# Side chains at the interface of a nanobody and phospholipase A2

The target is basic phospholipase A2 PC1 from Laticauda colubrina: NLVQFSELIQCVNKGKRATYHYMDYGCYCGKGGSGTPVDALDRCCKTHDDCYGQAEKKGCFPLLSLYNFACFPGAPQCGKGNTCQRFVCACDLKAALCFAKSPYNNNNYNIDIKKKCQTLIYMRLQTQ

The starting binder is a nanobody (VHH): EVQLVESGGGLVQPGRSLTLSCAASGSSIEYDDMGWYRQAPGKQRELVAAIKLGRDQYADSVKGRFTISRDNAKNSIYLQMNSLRPEDTALYYCARVVKGPVHEIYWGQGTQVTVSS

Predicted complex (target, then binder):
Amino acid sequence: NLVQFSELIQCVNKGKRATYHYMDYGCYCGKGGSGTPVDALDRCCKTHDDCYGQAEKKGCFPLLSLYNFACFPGAPQCGKGNTCQRFVCACDLKAALCFAKSPYNNNNYNIDIKKKCQTLIYMRLQTQ
Amino acid sequence: EVQLVESGGGLVQPGRSLTLSCAASGSSIEYDDMGWYRQAPGKQRELVAAIKLGRDQYADSVKGRFTISRDNAKNSIYLQMNSLRPEDTALYYCARVVKGPVHEIYWGQGTQVTVSS
């Protein structure tokens, strides 16, 4: 769940940046979104959102699932669990690793998603 | 302010049933992910059942015995616990994910369920 995701982020990032910085960033970090991701970090979040979407299609509850992991310095590992626990842990671990290698641009924190995160794909679908 | 109040716990004999209730204050729970967790002394907290619009999930240890449900008019979720076993003895917590710019998990204080012969 969200607490364990925060713990994974801190395990990988070694406390370089508090978790809340990743919870309202770009178009996809924090709340699920739309539009073109604004940078590499935002793409990590879009991938994470898509991963959660796949977990939900399998009948899992990624925001509530409690999974086990071990925090070895800089190298967390997902523990044993059922199919949903393992899947959700993998989603969160991949995102935490992606965050750690992605540049953080303060200008993309808390952006106006109504203005900057709209998709134009709706217009193309109307012409078919 | 979001608050969750659990009720319905108690002492019961093995094989009996209990219904737990979790009343939420504030906004409607209709579209929220909500769940029941339990924690026995000396053990890690575990997710027992979860519900969102149109879907539910159960821990393997309770499948077929426990049922989660939601009543939007009362802004509450319930856990119907049938065929209770001593291993179901725990403090049961309700949790609610409130979605927003930052998703937040809220917890109740818990209600004790004791299954003892």

The site centers on a hydrophobic target loop carrying Phe61, Leu63, Leu64 and Leu66, with Glu56 on the preceding helix. The target's N-terminus and Met23 also border the binder. The nanobody meets this surface with all three CDRs and its framework residues Tyr37, Arg45 and Leu47. Numbering is sequential along each chain and follows no antibody scheme.

All structures and binding effects here are model predictions, and experiments might show something different. Each round makes substitutions in the baseline, the best binder so far.

## Round 1: Gly35→Gln + Asp56→Asn

Gly35 in CDR1 only grazes target Leu64, and Asp56 in CDR2 is just within reach of target Phe61. Computed binding goes down sharply, and the baseline stays.

The variant has no reliable bound structure. Glutamine may need room that glycine does not, although the two substitutions cannot be judged separately.

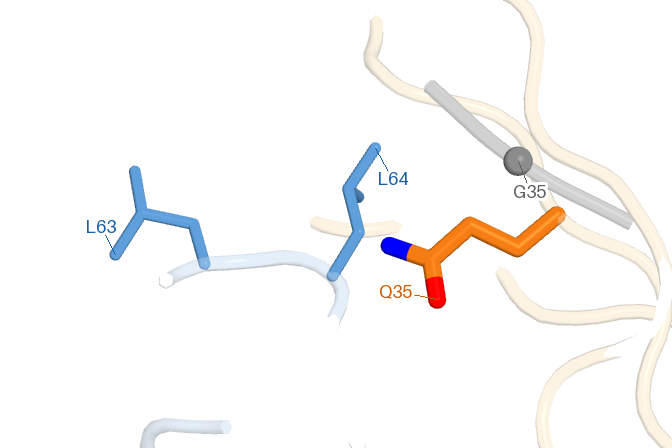
Gly35→Gln is shown with the old residue in gray, the new side chain in orange and target Leu63 and Leu64 in blue. The close-ups each come from a single predicted structure, whose polar contacts are dashed; the description keeps to bonds found in a majority of the models.

## Round 2: Val97→Tyr

Val97 in CDR3 rests against target Leu63 and Leu64. With tyrosine here, predicted binding is much weaker, so valine is retained.

No dependable complex emerges. A plausible reason is that a long, rigid aromatic side chain fits poorly where a compact aliphatic one meets the two leucines.

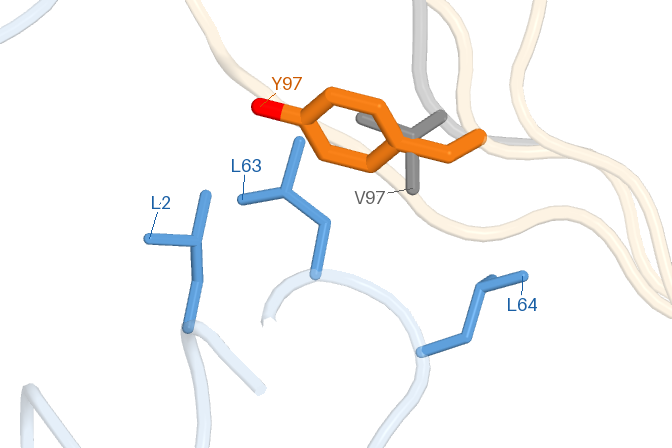
Val97→Tyr is shown beside target Leu2, Leu63 and Leu64.

## Round 3: Ile51→Met + Gln57→Phe

In CDR2, Ile51 brushes target Phe61, while Gln57 lies against it. Computed binding is essentially unchanged, and neither substitution is kept.

Met51 remains marginal, and Phe57 takes over the contact with target Phe61. Pairing two aromatic rings can be favorable, but it brings no evident gain in this variant.

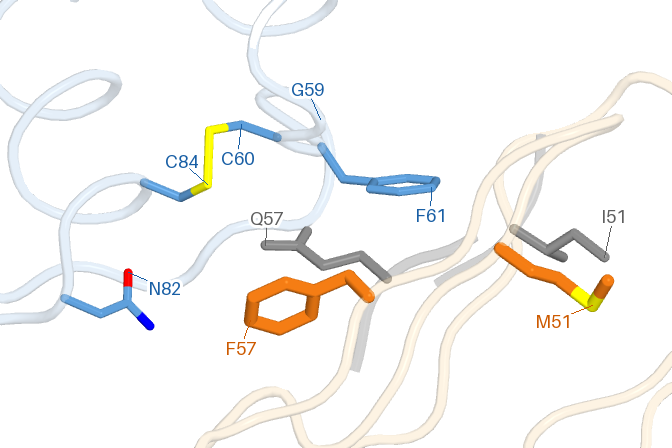
Ile51→Met + Gln57→Phe appear with target Gly59, Cys60, Phe61 and Asn82.

## Round 4: Ile51→Val + Val97→Met

Ile51 has little contact with target Phe61, whereas Val97 sits directly on target Leu63 and Leu64. Predicted binding is far weaker, leaving the baseline in place.

The binder cannot be placed with confidence. Methionine's longer reach at the interface is the likelier cause, but shortening residue 51 could also disturb CDR2.

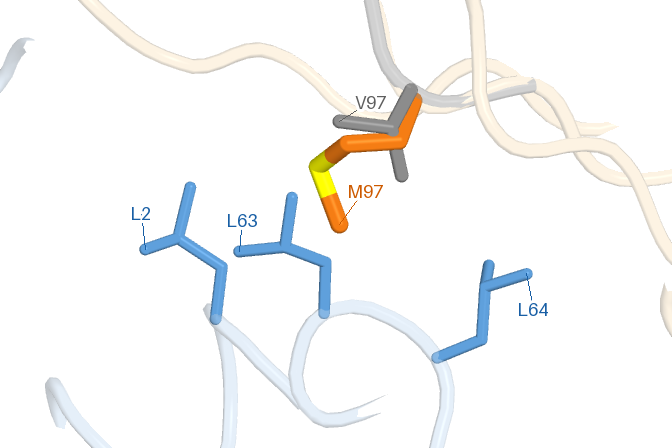
Val97→Met is laid onto the baseline's pose beside target Leu2, Leu63 and Leu64.

## Round 5: Val97→Leu + Ile105→Leu

In CDR3, Val97 contacts target Leu63 and Leu64, and Ile105 skims target Asn1, Leu2 and Leu63. Computed binding goes down steeply, and the pair is dropped.

There is no trustworthy structure to explain the loss. Both substitutions preserve hydrophobic character, which suggests that shape matters in this sequence background.

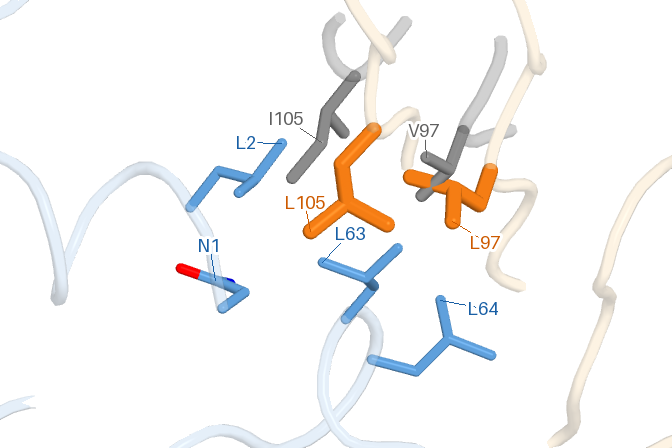
Val97→Leu + Ile105→Leu appear with target Asn1, Leu2, Leu63 and Leu64.

## Round 6: Gly35→Lys

Gly35, which has no side chain, lightly touches target Leu64. Lysine makes predicted binding much weaker, so glycine stays.

No convincing complex is found, and here position 35 alone is responsible. Lysine probably crowds the target's leucines and brings a charge into nonpolar surroundings. Crowding would also fit round 1.

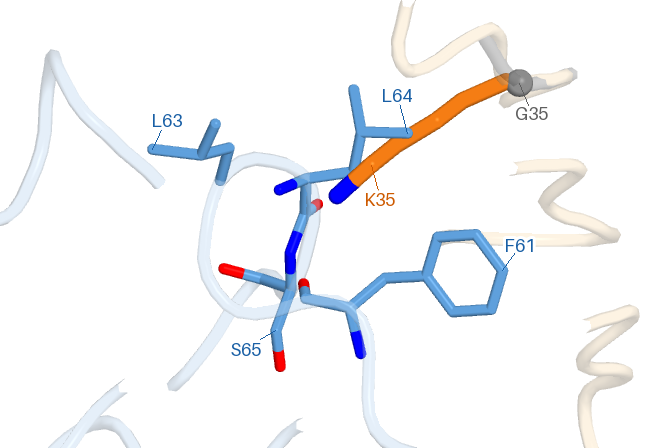
Gly35→Lys is overlaid on the baseline's pose near target Phe61, Leu63, Leu64 and Ser65.

## Round 7: Lys52→Leu + Glu104→Met

Lys52 in CDR2 forms a salt bridge with target Glu56 and lies along target Phe61. Glu104 in CDR3 hardly reaches target Leu2. Computed binding goes far down, and the baseline holds.

The binding arrangement becomes uncertain. Leucine cannot form the salt bridge, a likely cost, though Met104 may contribute too.

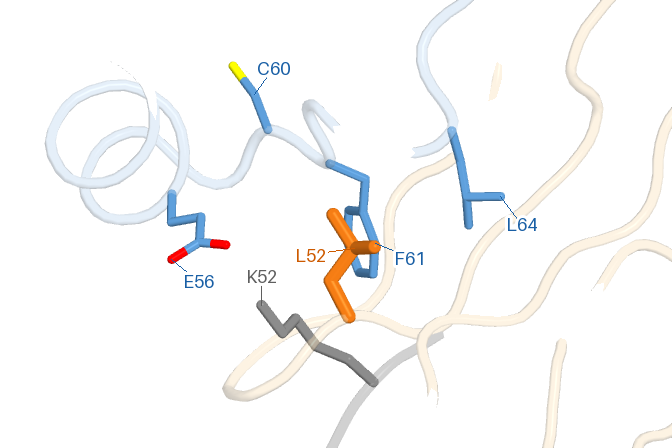
Lys52→Leu is placed on the baseline's pose with target Glu56, Cys60, Phe61 and Leu64.

## Round 8: Asp33→Trp + Gly35→Ile

Asp33 in CDR1 contacts target Leu64 and sits near the like charge of target Glu56. Gly35 grazes the same leucine. Predicted binding is much weaker, and both substitutions are discarded.

No reliable contacts can be assigned. Any relief of charge repulsion may be outweighed by the added bulk, consistent with the other replacements of Gly35.

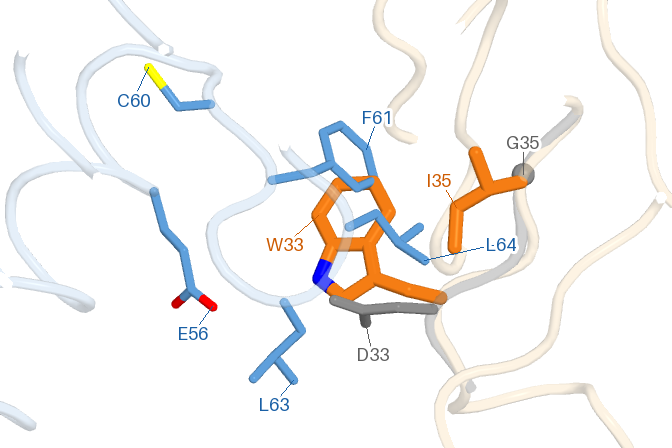
Asp33→Trp + Gly35→Ile are laid onto the baseline's pose near target Glu56, Phe61, Leu63 and Leu64.

## Round 9: Gln57→Tyr

Gln57 lies against the ring of target Phe61. Computed binding goes up, and Tyr57 enters the baseline.

Tyrosine keeps that contact and adds a hydrogen bond to target Asn82. Elsewhere, binder Asp33 reaches target Phe61, and binder Pro101 forms a backbone-to-backbone hydrogen bond with target Lys31. Since Phe57 brings no gain in round 3, the hydroxyl may matter, although Met51 clouds that comparison.

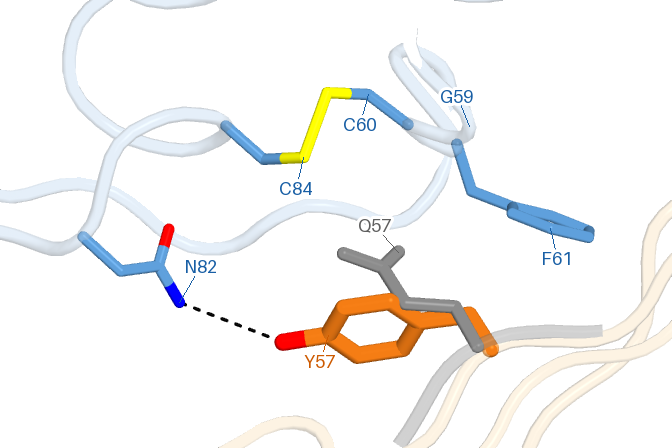
Gln57→Tyr is shown with target Gly59, Cys60, Phe61 and Asn82.

## Round 10: His103→Tyr + Ile105→Leu

His103 in CDR3 rests on target Leu63. Ile105 has only glancing contact with the target's first three residues and its Leu63 and Leu64. Predicted binding is stronger, and both substitutions carry forward.

Tyr103 spans target Lys31 and Leu63, while Leu105 settles against target Asn1, which also gains a hydrogen bond with binder Tyr37. The contacts that Asp33 and Pro101 acquire in round 9 disappear. Broader CDR3 packing may explain the gain, but neither substitution can be credited alone.

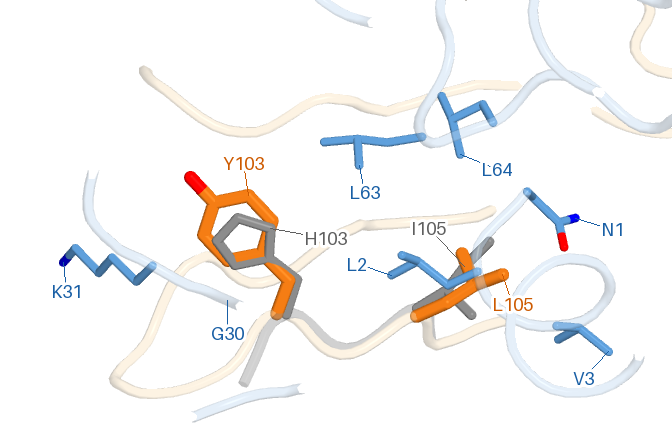
His103→Tyr + Ile105→Leu appear with target Asn1, Leu2, Lys31 and Leu63.

## Round 11: Ala50→Met + Leu105→Thr

Ala50 in CDR2 sits against target Phe61, and Leu105 against target Asn1. Computed binding goes down markedly, so the round 10 design remains the baseline.

The variant lacks a credible bound position. Methionine may crowd the target's ring, the smaller, polar threonine may give up packing, or both.

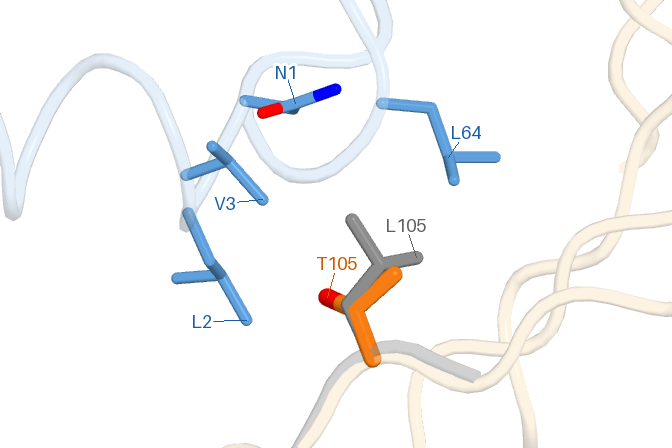
Leu105→Thr is overlaid on the baseline's pose beside target Asn1, Leu2, Val3 and Leu64.

## Round 12: Asp33→Pro + Val102→Tyr

Asp33 touches target Leu64 and remains near target Glu56, while Val102 in CDR3 meets target Met23. Predicted binding is weaker, and the pair is set aside.

Pro33 and Tyr102 keep the same packing partners, and the like-charge pairing is gone. However, binder Tyr37 loses its hydrogen bond to target Asn1. These contacts do not clearly explain the decline or identify the substitution responsible.

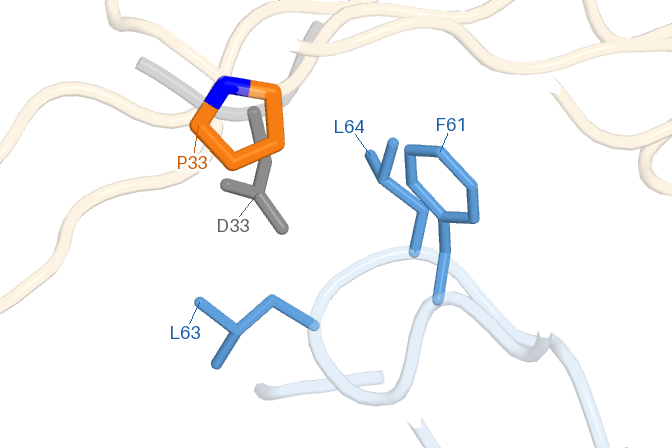
Asp33→Pro is shown beside target Phe61, Leu63 and Leu64.

## Round 13: Lys52→Phe + Gly100→Asn

Lys52 pairs with target Glu56 and contacts target Phe61, while Gly100 in CDR3 just brushes target Lys31. Predicted binding is far weaker, and the baseline is unchanged.

As in round 7, a hydrophobic residue at 52 comes with an unresolved complex. Loss of the salt bridge is a reasonable shared explanation, though replacing Gly100 could also restrict the CDR3 backbone.

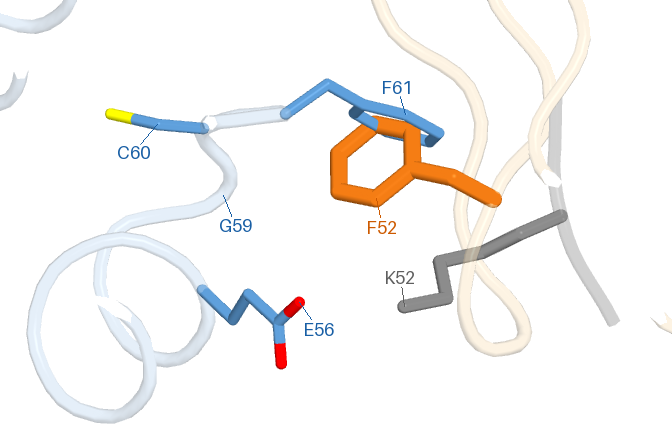
Lys52→Phe is laid onto the baseline's pose with target Glu56, Gly59, Cys60 and Phe61.

## Round 14: Tyr57→Asn + Ala95→Val

Tyr57 leans on target Phe61, and Ala95 at the base of CDR3 scarcely meets target Leu64. Computed binding goes down sharply, so neither substitution is adopted.

Asn57 contacts target Gly59 and Phe61 and hydrogen-bonds to the glycine's backbone. Val95 now presses on target Leu64, but binder Tyr37 and Leu47 lose their packing there. Tyr37 trades its hydrogen bond to target Asn1 for one to the backbone of target Leu66, and binder Tyr103 reaches target Leu2. The new contacts may fail to make up for a lost aromatic ring and disturbed framework packing.

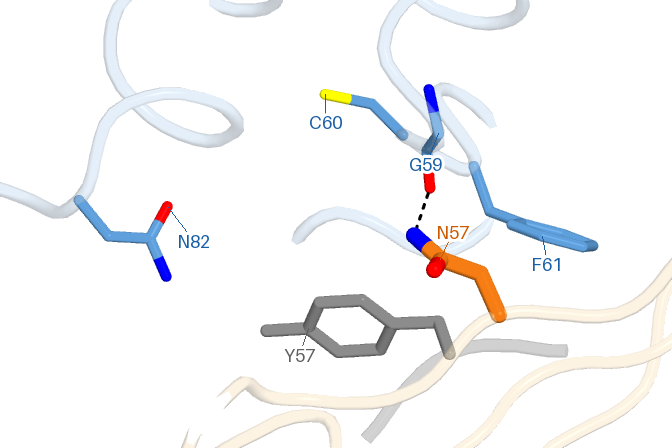
Tyr57→Asn appears with target Gly59, Cys60, Phe61 and Asn82.

## Round 15: Pro101→Ile

Pro101 in CDR3 makes only faint contact with target Lys31. Predicted binding stays about the same, and proline is retained.

Ile101 merely skims target Met23, Asp24 and Lys31. The side chain seems too peripheral for this exchange to matter.

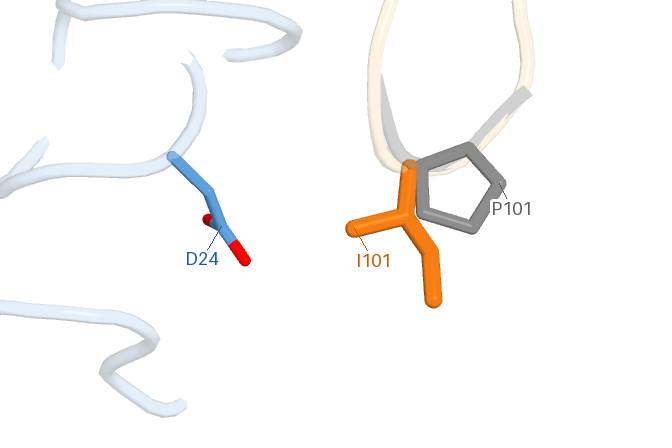
Pro101→Ile is shown near target Asp24.

## Round 16: Asp33→Pro + Val97→Leu

Asp33 lies on target Leu64 with its charge close to target Glu56, and Val97 contacts target Leu63 and Leu64. Computed binding goes up, making this variant the baseline.

Pro33 nestles against target Phe61, Leu63 and Leu64, while Leu97 bridges target Leu2 and Leu64. Binder Tyr57 gains target Gly59 and Cys60, and binder Val102 gains target Thr19. In exchange, binder Tyr37 loses its bond to target Asn1 and its packing on target Leu64, and binder Tyr103 leaves target Leu63.

Leu97 accompanies a loss in round 5, as does Pro33 in round 12, so their value appears to depend on their neighbors. Proline may cover target Leu63 as leucine shifts toward target Leu2.

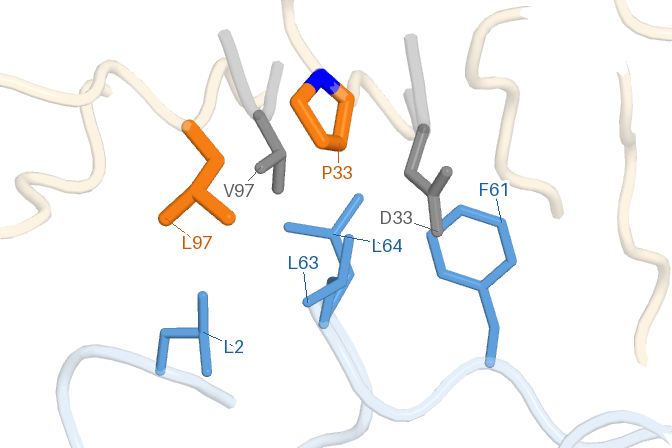
Asp33→Pro + Val97→Leu appear with target Leu2, Phe61, Leu63 and Leu64.

## Round 17: Pro33→Asn + Leu97→Val

Pro33 contacts target Phe61, Leu63 and Leu64, and Leu97 touches target Leu2 and Leu64. Predicted binding is much weaker, so the baseline keeps both.

Asn33 holds only target Leu64, and Val97 returns to target Leu63 and Leu64. Binder Tyr57 loses target Gly59 and Cys60, binder Val102 moves from target Thr19 to Met23, and binder Tyr37 regains its packing on target Leu64. Asparagine is neutral, so the preceding gain probably involves nonpolar fit beyond the simple removal of aspartate's charge.

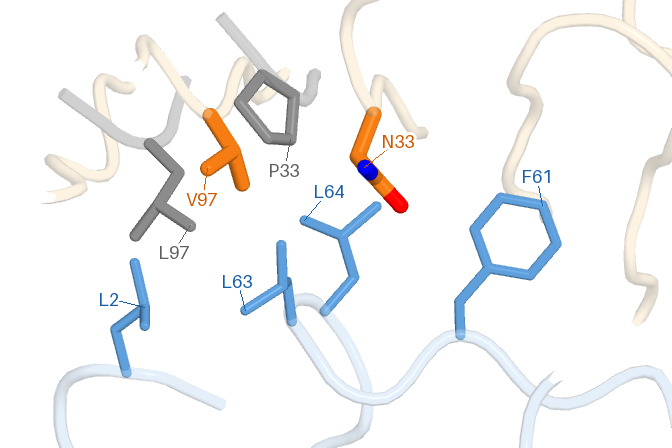
Pro33→Asn + Leu97→Val are shown beside target Leu2, Phe61, Leu63 and Leu64.

## Round 18: Lys52→Arg + Tyr57→Asp

Lys52 engages target Glu56 and Phe61, while Tyr57 covers target Gly59, Cys60 and Phe61. Computed binding goes down steeply, and the baseline stands.

Arg52 preserves the salt bridge but leaves target Phe61. Asp57 contacts only that ring, which binder Leu47 now also reaches. Keeping the charge pair is evidently not enough here. Reduced CDR2 packing and a carboxylate beside a nonpolar ring are both plausible costs.

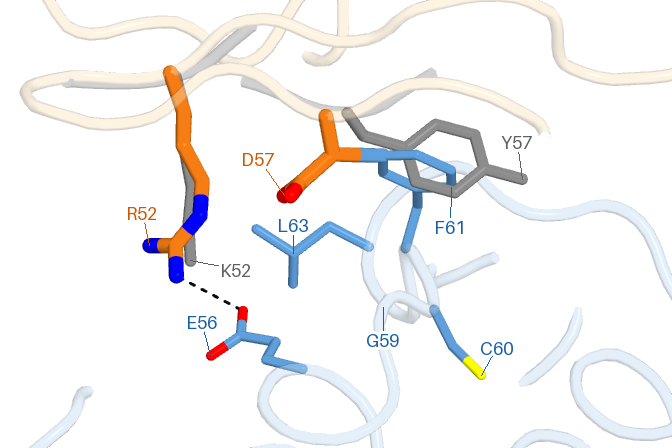
Lys52→Arg + Tyr57→Asp appear with target Glu56, Gly59, Cys60 and Phe61.

## The best design and what the target favors

The round 16 design ranks highest, with predicted binding far stronger than the start's and a moderately confident modelled interface. It carries Asp33→Pro + Gln57→Tyr + Val97→Leu + His103→Tyr + Ile105→Leu.

Its sequence is: EVQLVESGGGLVQPGRSLTLSCAASGSSIEYDPMGWYRQAPGKQRELVAAIKLGRDYYADSVKGRFTISRDNAKNSIYLQMNSLRPEDTALYYCARLVKGPVYELYWGQGTQVTVSS

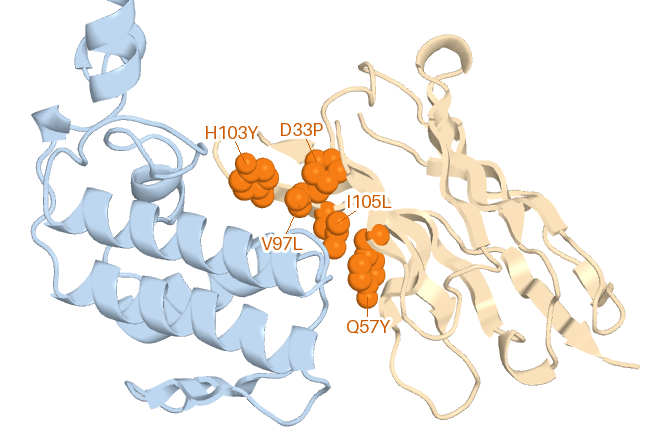
The whole complex shows the target in pale blue and the binder in pale orange, with side chains that differ from the start as orange spheres.

The predictions favor a closely fitted nonpolar surface over the target's hydrophobic loop. Binder Pro33 and Leu97, best taken together, cover target Phe61, Leu63, Leu64 and Leu2. In the framework, Leu47 meets target Leu64, Tyr37 hydrogen-bonds to that residue's backbone, and Tyr37 and Arg45 contact target Leu66.

In CDR2, they favor a small Ala50 and an aromatic Tyr57 against target Phe61, along with Lys52, which touches the same ring and offers a positive charge to target Glu56. Binder Arg55 adds a hydrogen bond to the backbone of target Cys60. In CDR3, they favor Tyr103 paired with Leu105. That tyrosine ends up on target Leu2 and Met23, with binder Val102 on target Thr19 and Tyr20.

The predictions argue against bulky replacements for binder Gly35 and against tyrosine at 97. Less directly, since these come in pairs, they also disfavor methionine at 50 or 97, hydrophobic replacements for Lys52, and short polar side chains at 57 or 105.